The starting design is an 80-residue minibinder that sets two helices against a largely helical face of its target, a carrier domain-containing protein from Pseudomonas. All structures and binding outcomes described here come from computation rather than measurement.

Starting design: DAEKRRKFSDLRDYILESKGLPDNPDSSLLLINLVKALRANGGKRDAKDVIREVFADFDVPIGDDQADRIAEMADDIFNN

Target: MVRLLLSCYQVQALPAQTVIQQLVVSGSRAMEDKVLRLIEEAMEADEGSLSKGQNLDWDSIAVVTFMSLADEHLGKSLSANRLNACKSVDDVISLVTE

Co-folded model of the target and the binder:
Amino acid sequence: MVRLLLSCYQVQALPAQTVIQQLVVSGSRAMEDKVLRLIEEAMEADEGSLSKGQNLDWDSIAVVTFMSLADEHLGKSLSANRLNACKSVDDVISLVTE
Amino acid sequence: DAEKRRKFSDLRDYILESKGLPDNPDSSLLLINLVKALRANGGKRDAKDVIREVFADFDVPIGDDQADRIAEMADDIFNN
Repeated sequence: MVRLLLSCYQVQALPAQTVIQQLVVSGSRAMEDKVLRLIEEAMEADEGSLSKGQNLDWDSIAVVTFMSLADEHLGKSLSANRLNACKSVDDVISLVTE
Repeated sequence: DAEKRRKFSDLRDYILESKGLPDNPDSSLLLINLVKALRANGGKRDAKDVIREVFADFDVPIGDDQADRIAEMADDIFNN
């Protein structure tokens, strides 16, 4: 059991560059998860019902609700035209994290 | 949030019905840009002036009574 776990993780000596990349990914994932929750709220979707690769079929009401939530919770002032052009959850996340 | 979403829906419905506009990408952009402009204004300028500017940018004529109604609805959204 222990050998199998060590083999799976290979955590012997991580270079500092690898550790920094993992920290960046973890911070990016936290922001992405937060943006995802706000999209779900704006669409009145169940929590956890959307995923990053998913096509986003939302109406103008969901878009304006998300702009309000992003301003309130993220402090982001998003371009209305660019946000309306988003076709997927990934598009919205990319727009917010620019 | 359900109540705020309903108020946005009422605002959209008023704009579409009062201006005879279809629910399409152009009218969606009008609504989105209007909400953004009014939220960014935050009471700094007269809301009716902001509304007239957005509608002018979209080449949609707007009457004074319509601008008053939209300003009233927006105030309800942002201050409740």

The binder's first helix places R5 by the target's acidic E44 and D59, and F8 on the target's I61, V64 and T65. From the second helix, I32 and V35 also meet the target's V64, while N33, K36 and R39 make polar contacts around this greasy centre. Each step tries one substitution in the parent sequence, meaning the best design up to that point.

We begin with L to Y at position 29, where the binder's leucine rests against the target's N81 and N84. In this variant, binding is predicted to be weaker than in the parent sequence. The tyrosine cannot be placed reliably, so it is only a guess that its ring is too bulky here. Leucine stays.

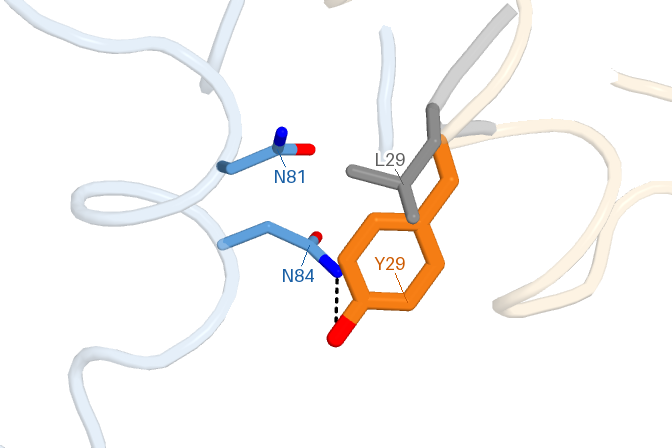
L to Y at position 29, with the old side chain in gray, the new one in orange and the target's N81 and N84 in blue. Dashes in these pictures mark polar contacts in a single prediction; only those that persist from model to model count as bonds in the text.

Next comes R to K at position 12, whose arginine lies against the target's I61. Predicted binding is enhanced by the substitution. Lysine keeps that contact and adds a hydrogen bond to the target's S60, probably because its shorter side chain puts the charged tip at a convenient distance from the serine. K12 joins the parent sequence.

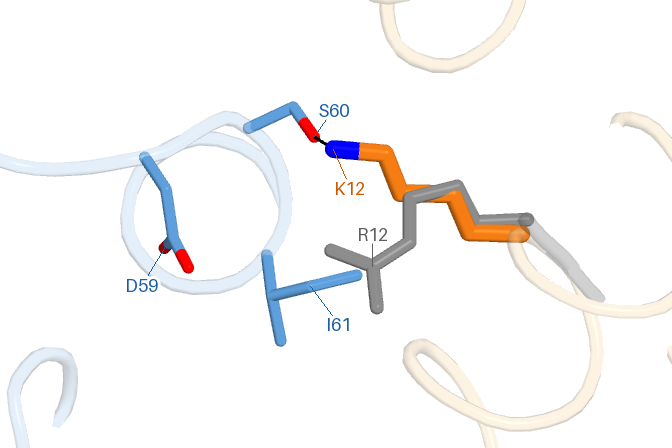
R to K at position 12, beside the target's D59, S60 and I61.

R to E at position 5 reverses a charge. The arginine forms a salt bridge with the target's E44, hydrogen-bonds to the backbone of its A42 and leans on its I61 and T65. For complex formation, the computed consequence is a large loss. No trustworthy placement emerges for the glutamate, but an acid would plausibly be repelled by this acidic patch. The parent sequence keeps R5.

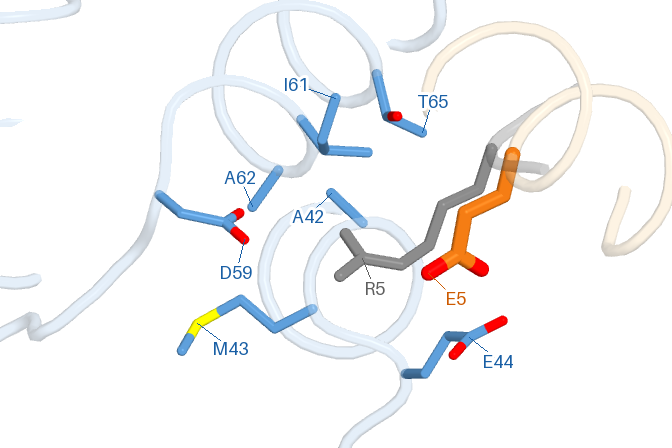
R to E at position 5, with the variant overlaid on the parent's pose near the target's A42, E44, D59, I61 and T65.

L to D at position 29 replaces a leucine that now touches the target's N84. Once this substitution is made, the binder is expected to grip more loosely than the parent sequence does. The aspartate's position is uncertain, which leaves no contacts to interpret. A short, charged side chain may be a poor replacement for leucine's nonpolar surface, and it is not kept.

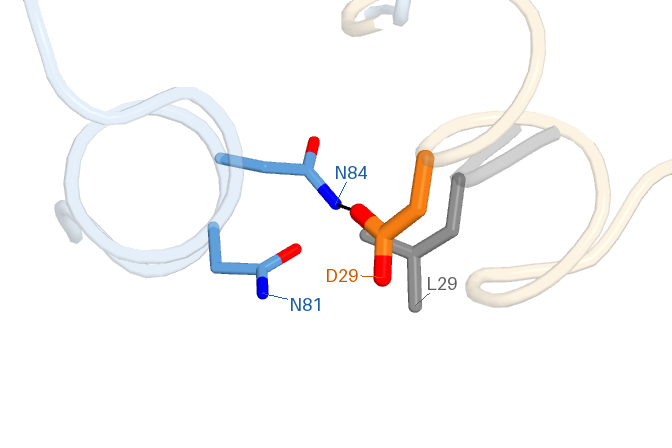
L to D at position 29, beside the target's N81 and N84.

At the binder's N-terminus, the step is D to S at position 1. The aspartate touches the target's L69 and sits close to two of its acids, E41 and E72. The substitution greatly stabilizes the modelled complex. Serine settles against E41, and the likely benefit is relief from repulsion, since a small, neutral, polar side chain can sit comfortably where a negative charge cannot. S1 is carried forward with K12.

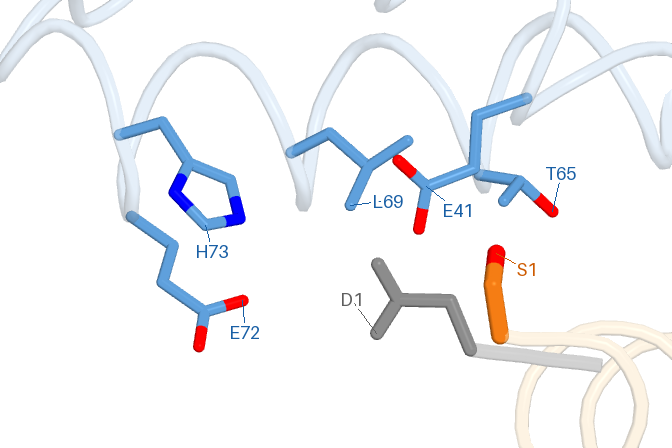
D to S at position 1, with the target's E41, L69 and E72.

R to K at position 39 alters an arginine that lies across the target's S68 and D71, hydrogen-bonding to the former and forming a salt bridge with the latter. In the lysine variant, predicted binding is far weaker than in the parent sequence. The salt bridge and packing at D71 survive, but the contacts with S68 vanish. This suggests that keeping the charge cannot make up for leaving S68 uncovered. The substitution is dropped.

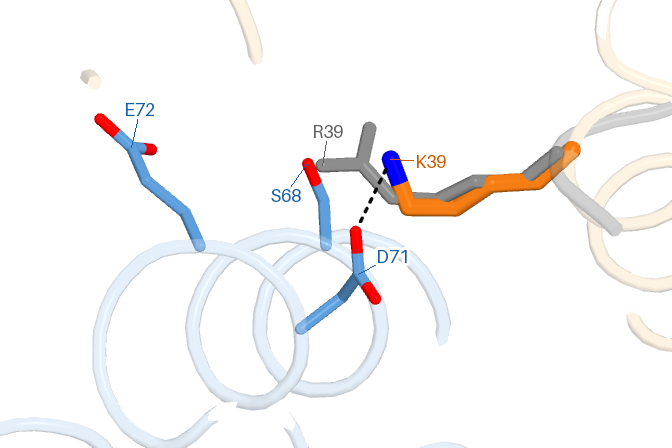
R to K at position 39, facing the target's S68, D71 and E72.

F to Y at position 8 adds a hydroxyl to a ring seated on the target's I61, V64, T65 and S68. Computed binding is sharply diminished by it. Tyrosine hydrogen-bonds to S68 and still meets the other three residues. Elsewhere, however, the binder's K4 loses its salt bridge to the target's E72, and the binder's L31 and V35 part from the target's V64 and M67, respectively. Making room for the hydroxyl seems to disturb both helices, so always weigh a new hydrogen bond against the whole interface. F8 remains.

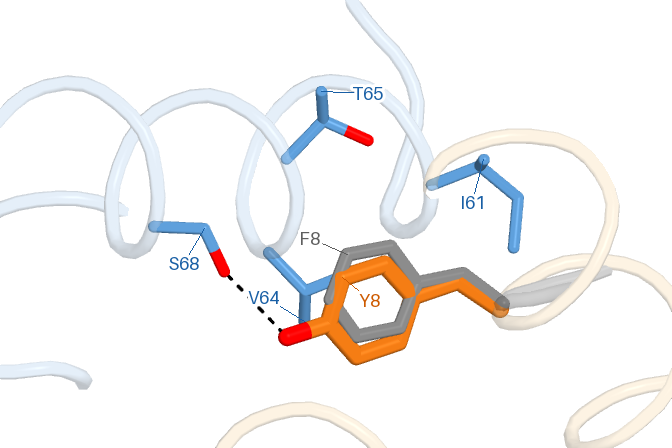
F to Y at position 8, among the target's I61, V64, T65 and S68.

A to F at position 2 enlarges a residue that only grazes the target's E44. The predicted consequence is a large loss of binding. The ring does lie against E44, and the binder's L31 gains contact with the target's S60. Yet the binder's L29 leaves the target's N84, V35 leaves the target's M67, and K36 loses its hydrogen bond to the target's S77. The bulk may shift the binder while gaining little from an acidic neighbour. Alanine is retained.

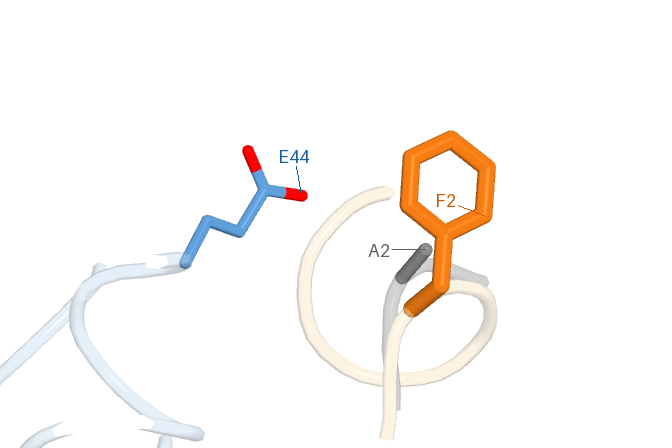
A to F at position 2, next to the target's E44.

L to S at position 29 puts a small polar residue where leucine meets the target's N84. With this change, the binder is expected to hold the target far more loosely than the parent sequence does. Serine merely brushes the target's N81 and no longer reaches N84. Taken with tyrosine and aspartate, it suggests that a medium-sized aliphatic side chain fits best here, despite the polar surroundings. L29 stays.

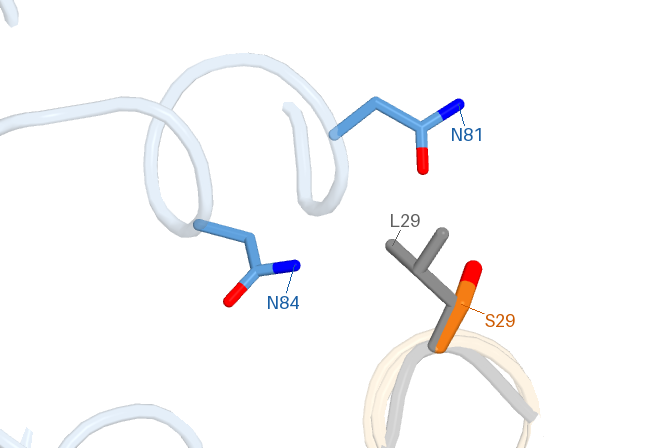
L to S at position 29, shown with the target's N81 and N84.

S to A at position 28 removes the hydroxyl from a serine in glancing contact with the target's S60. The substitution strongly destabilizes the computed complex. Alanine makes the same faint contact, so the contacts do not explain the result. The parent sequence keeps serine.

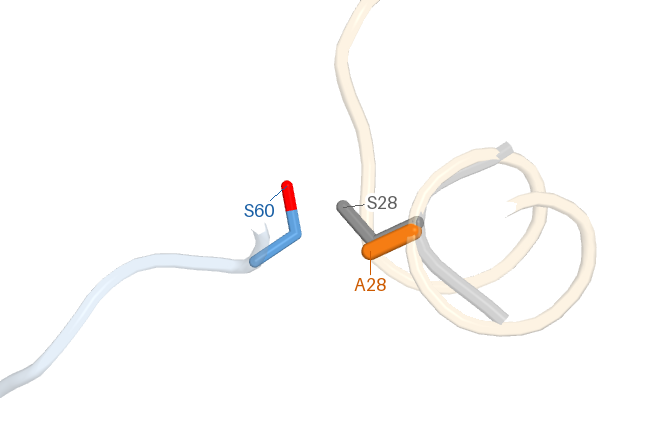
S to A at position 28, near the target's S60.

R to Q at position 5 exchanges the arginine, with its salt bridge to the target's E44 and hydrogen bond to the A42 backbone, for a neutral amide. In this variant, the modelled association is weaker than in the parent sequence. Glutamine hydrogen-bonds to the backbone of the target's E41 instead and still touches E44 and T65, but it gives up the salt bridge and the contact with I61. Neutralizing the charge costs less than reversing it did, which is consistent with a preference for a positive residue, although the two steps have different parents. R5 is kept.

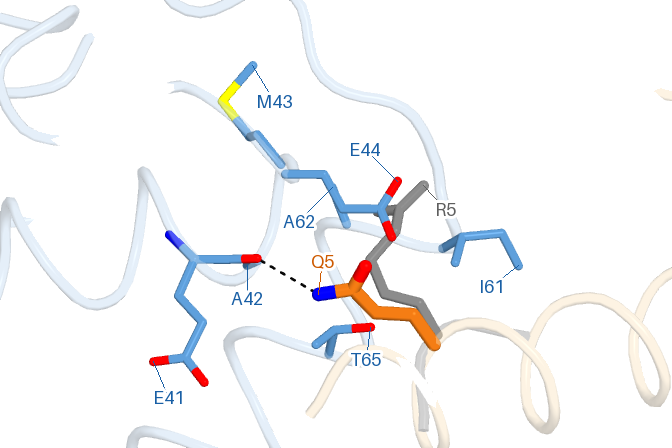
Position 5, R to Q, with the target's E41, A42, E44, I61 and T65.

S to H at position 1 puts a ring in place of the serine that rests on the target's E41. Predicted binding is greatly diminished by it. Histidine hydrogen-bonds to E41 and touches both it and the target's L69, so the contacts offer no clear cause. Small size may matter at this terminus as well as charge, and serine stays.

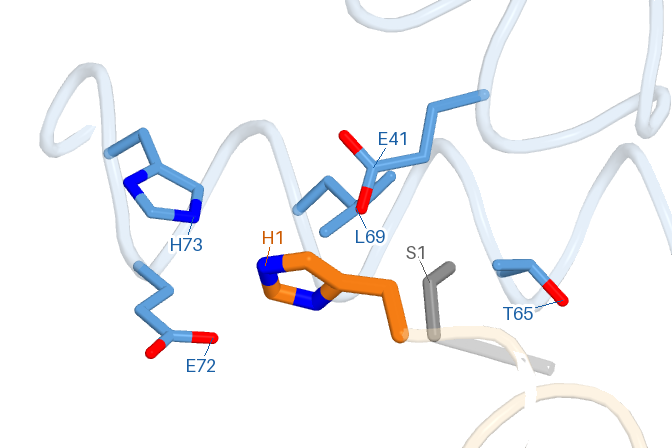
S to H at position 1, alongside the target's E41, L69 and E72.

I to V at position 32 trims one carbon from a side chain nestled among the target's S60, V63, V64, A80 and N84. The computed result is a large loss for complex formation. Valine keeps V63, V64 and A80 and picks up the target's M67, but loses S60 and N84, while the binder's L31 comes into contact with S60. Isoleucine's extra reach probably lets it fill this site more completely, and it is retained.

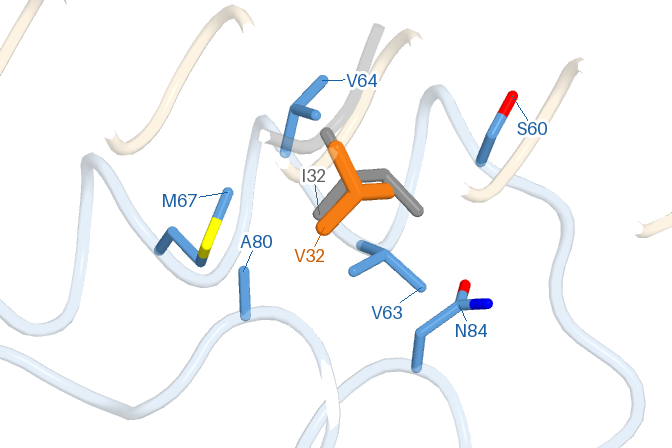
I to V at position 32, amid the target's S60, V63, V64, M67, A80 and N84.

The next step is K to I at position 36. The lysine lies along the target's M67 and A80 and hydrogen-bonds to its S77 and the backbone of its L78. Once isoleucine is in place, the predicted grip is far looser than that of the parent sequence. The new arrangement is too uncertain to read, but a hydrocarbon side chain cannot supply those hydrogen bonds, which may account for the loss. K36 remains.

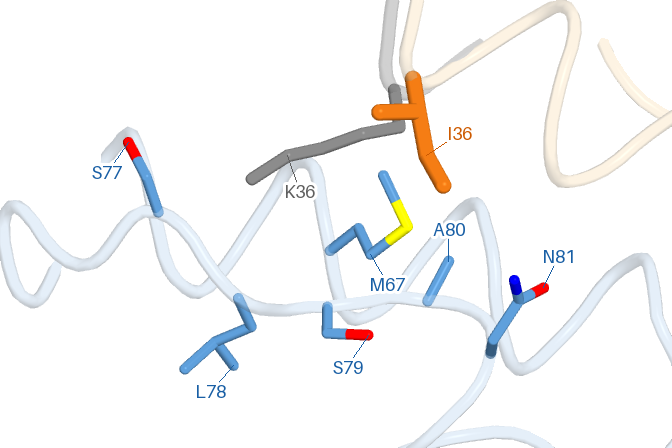
K to I at position 36, by the target's M67, S77, L78 and A80.

N to L at position 33 replaces an asparagine that hydrogen-bonds to the target's N81. This destabilizes the predicted complex. Leucine only skims the target's A80 and N81, and the binder's L29 loses touch with the target's N84. A polar bond appears to have been traded for very little packing, so N33 stays.

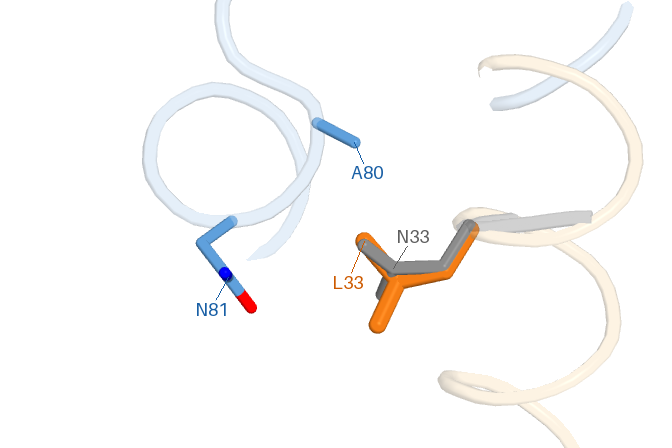
N to L at position 33, opposite the target's A80 and N81.

R to I at position 39 replaces the arginine that hydrogen-bonds to the target's S68 and pairs with its D71. Modelled binding is enhanced by the substitution. Isoleucine makes neither polar bond, but it lies against both residues and also reaches the target's M67. Lysine kept the charge, lost S68 and fared far worse, so covering this stretch of helix probably matters more than the salt bridge. I39 enters the parent sequence.

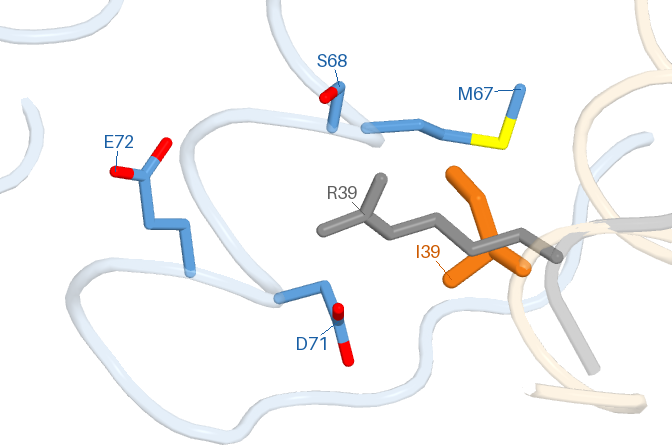
R to I at position 39, with the target's M67, S68, D71 and E72.

The best design overall combines D to S at position 1, R to K at position 12 and R to I at position 39. It is predicted to bind far better than the starting design, and its interface is modelled with confidence.

Final design: SAEKRRKFSDLKDYILESKGLPDNPDSSLLLINLVKALIANGGKRDAKDVIREVFADFDVPIGDDQADRIAEMADDIFNN

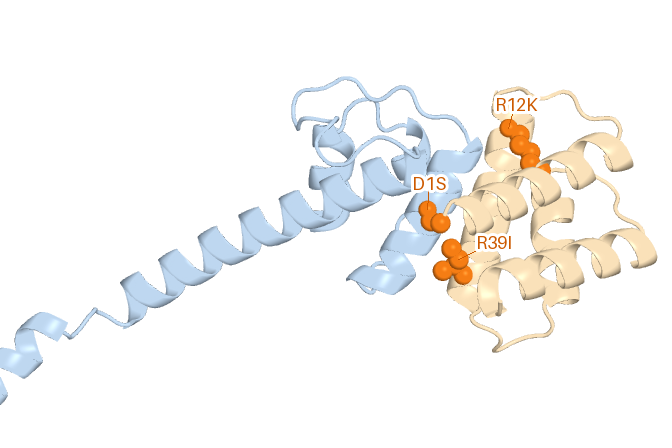
The whole final complex, with the target in pale blue, the binder in pale orange and the side chains that differ from the start as orange spheres.

For this target, the predictions favor a closely fitted nonpolar centre. The binder's F8, L31, I32, V35 and I39 cover the target helix that bears I61, V64 and M67, while L29 meets the target's N84 at the edge. Among the residues tried, the preferences are phenylalanine at position 8, leucine at 29 and isoleucine at both 32 and 39.

Around that centre, they favor polar side chains matched to their partners: arginine at position 5 for the target's E44 and A42 backbone, lysine at 12 for its S60, asparagine at 33 for its N81 and lysine at 36 for its L78 backbone. The binder's K4 pairs with the target's E72, though no step tests it. Small residues do best at positions 1, 2 and 28, namely serine, alanine and serine.

The predictions argue against acids facing the target's E41, E44 and E72, against rings at binder positions 1 and 2, and against nonpolar replacements at 33 and 36. They also counsel care with conservative substitutions in the centre, where one extra hydroxyl at position 8 or one missing carbon at 32 brings a large loss in computed binding.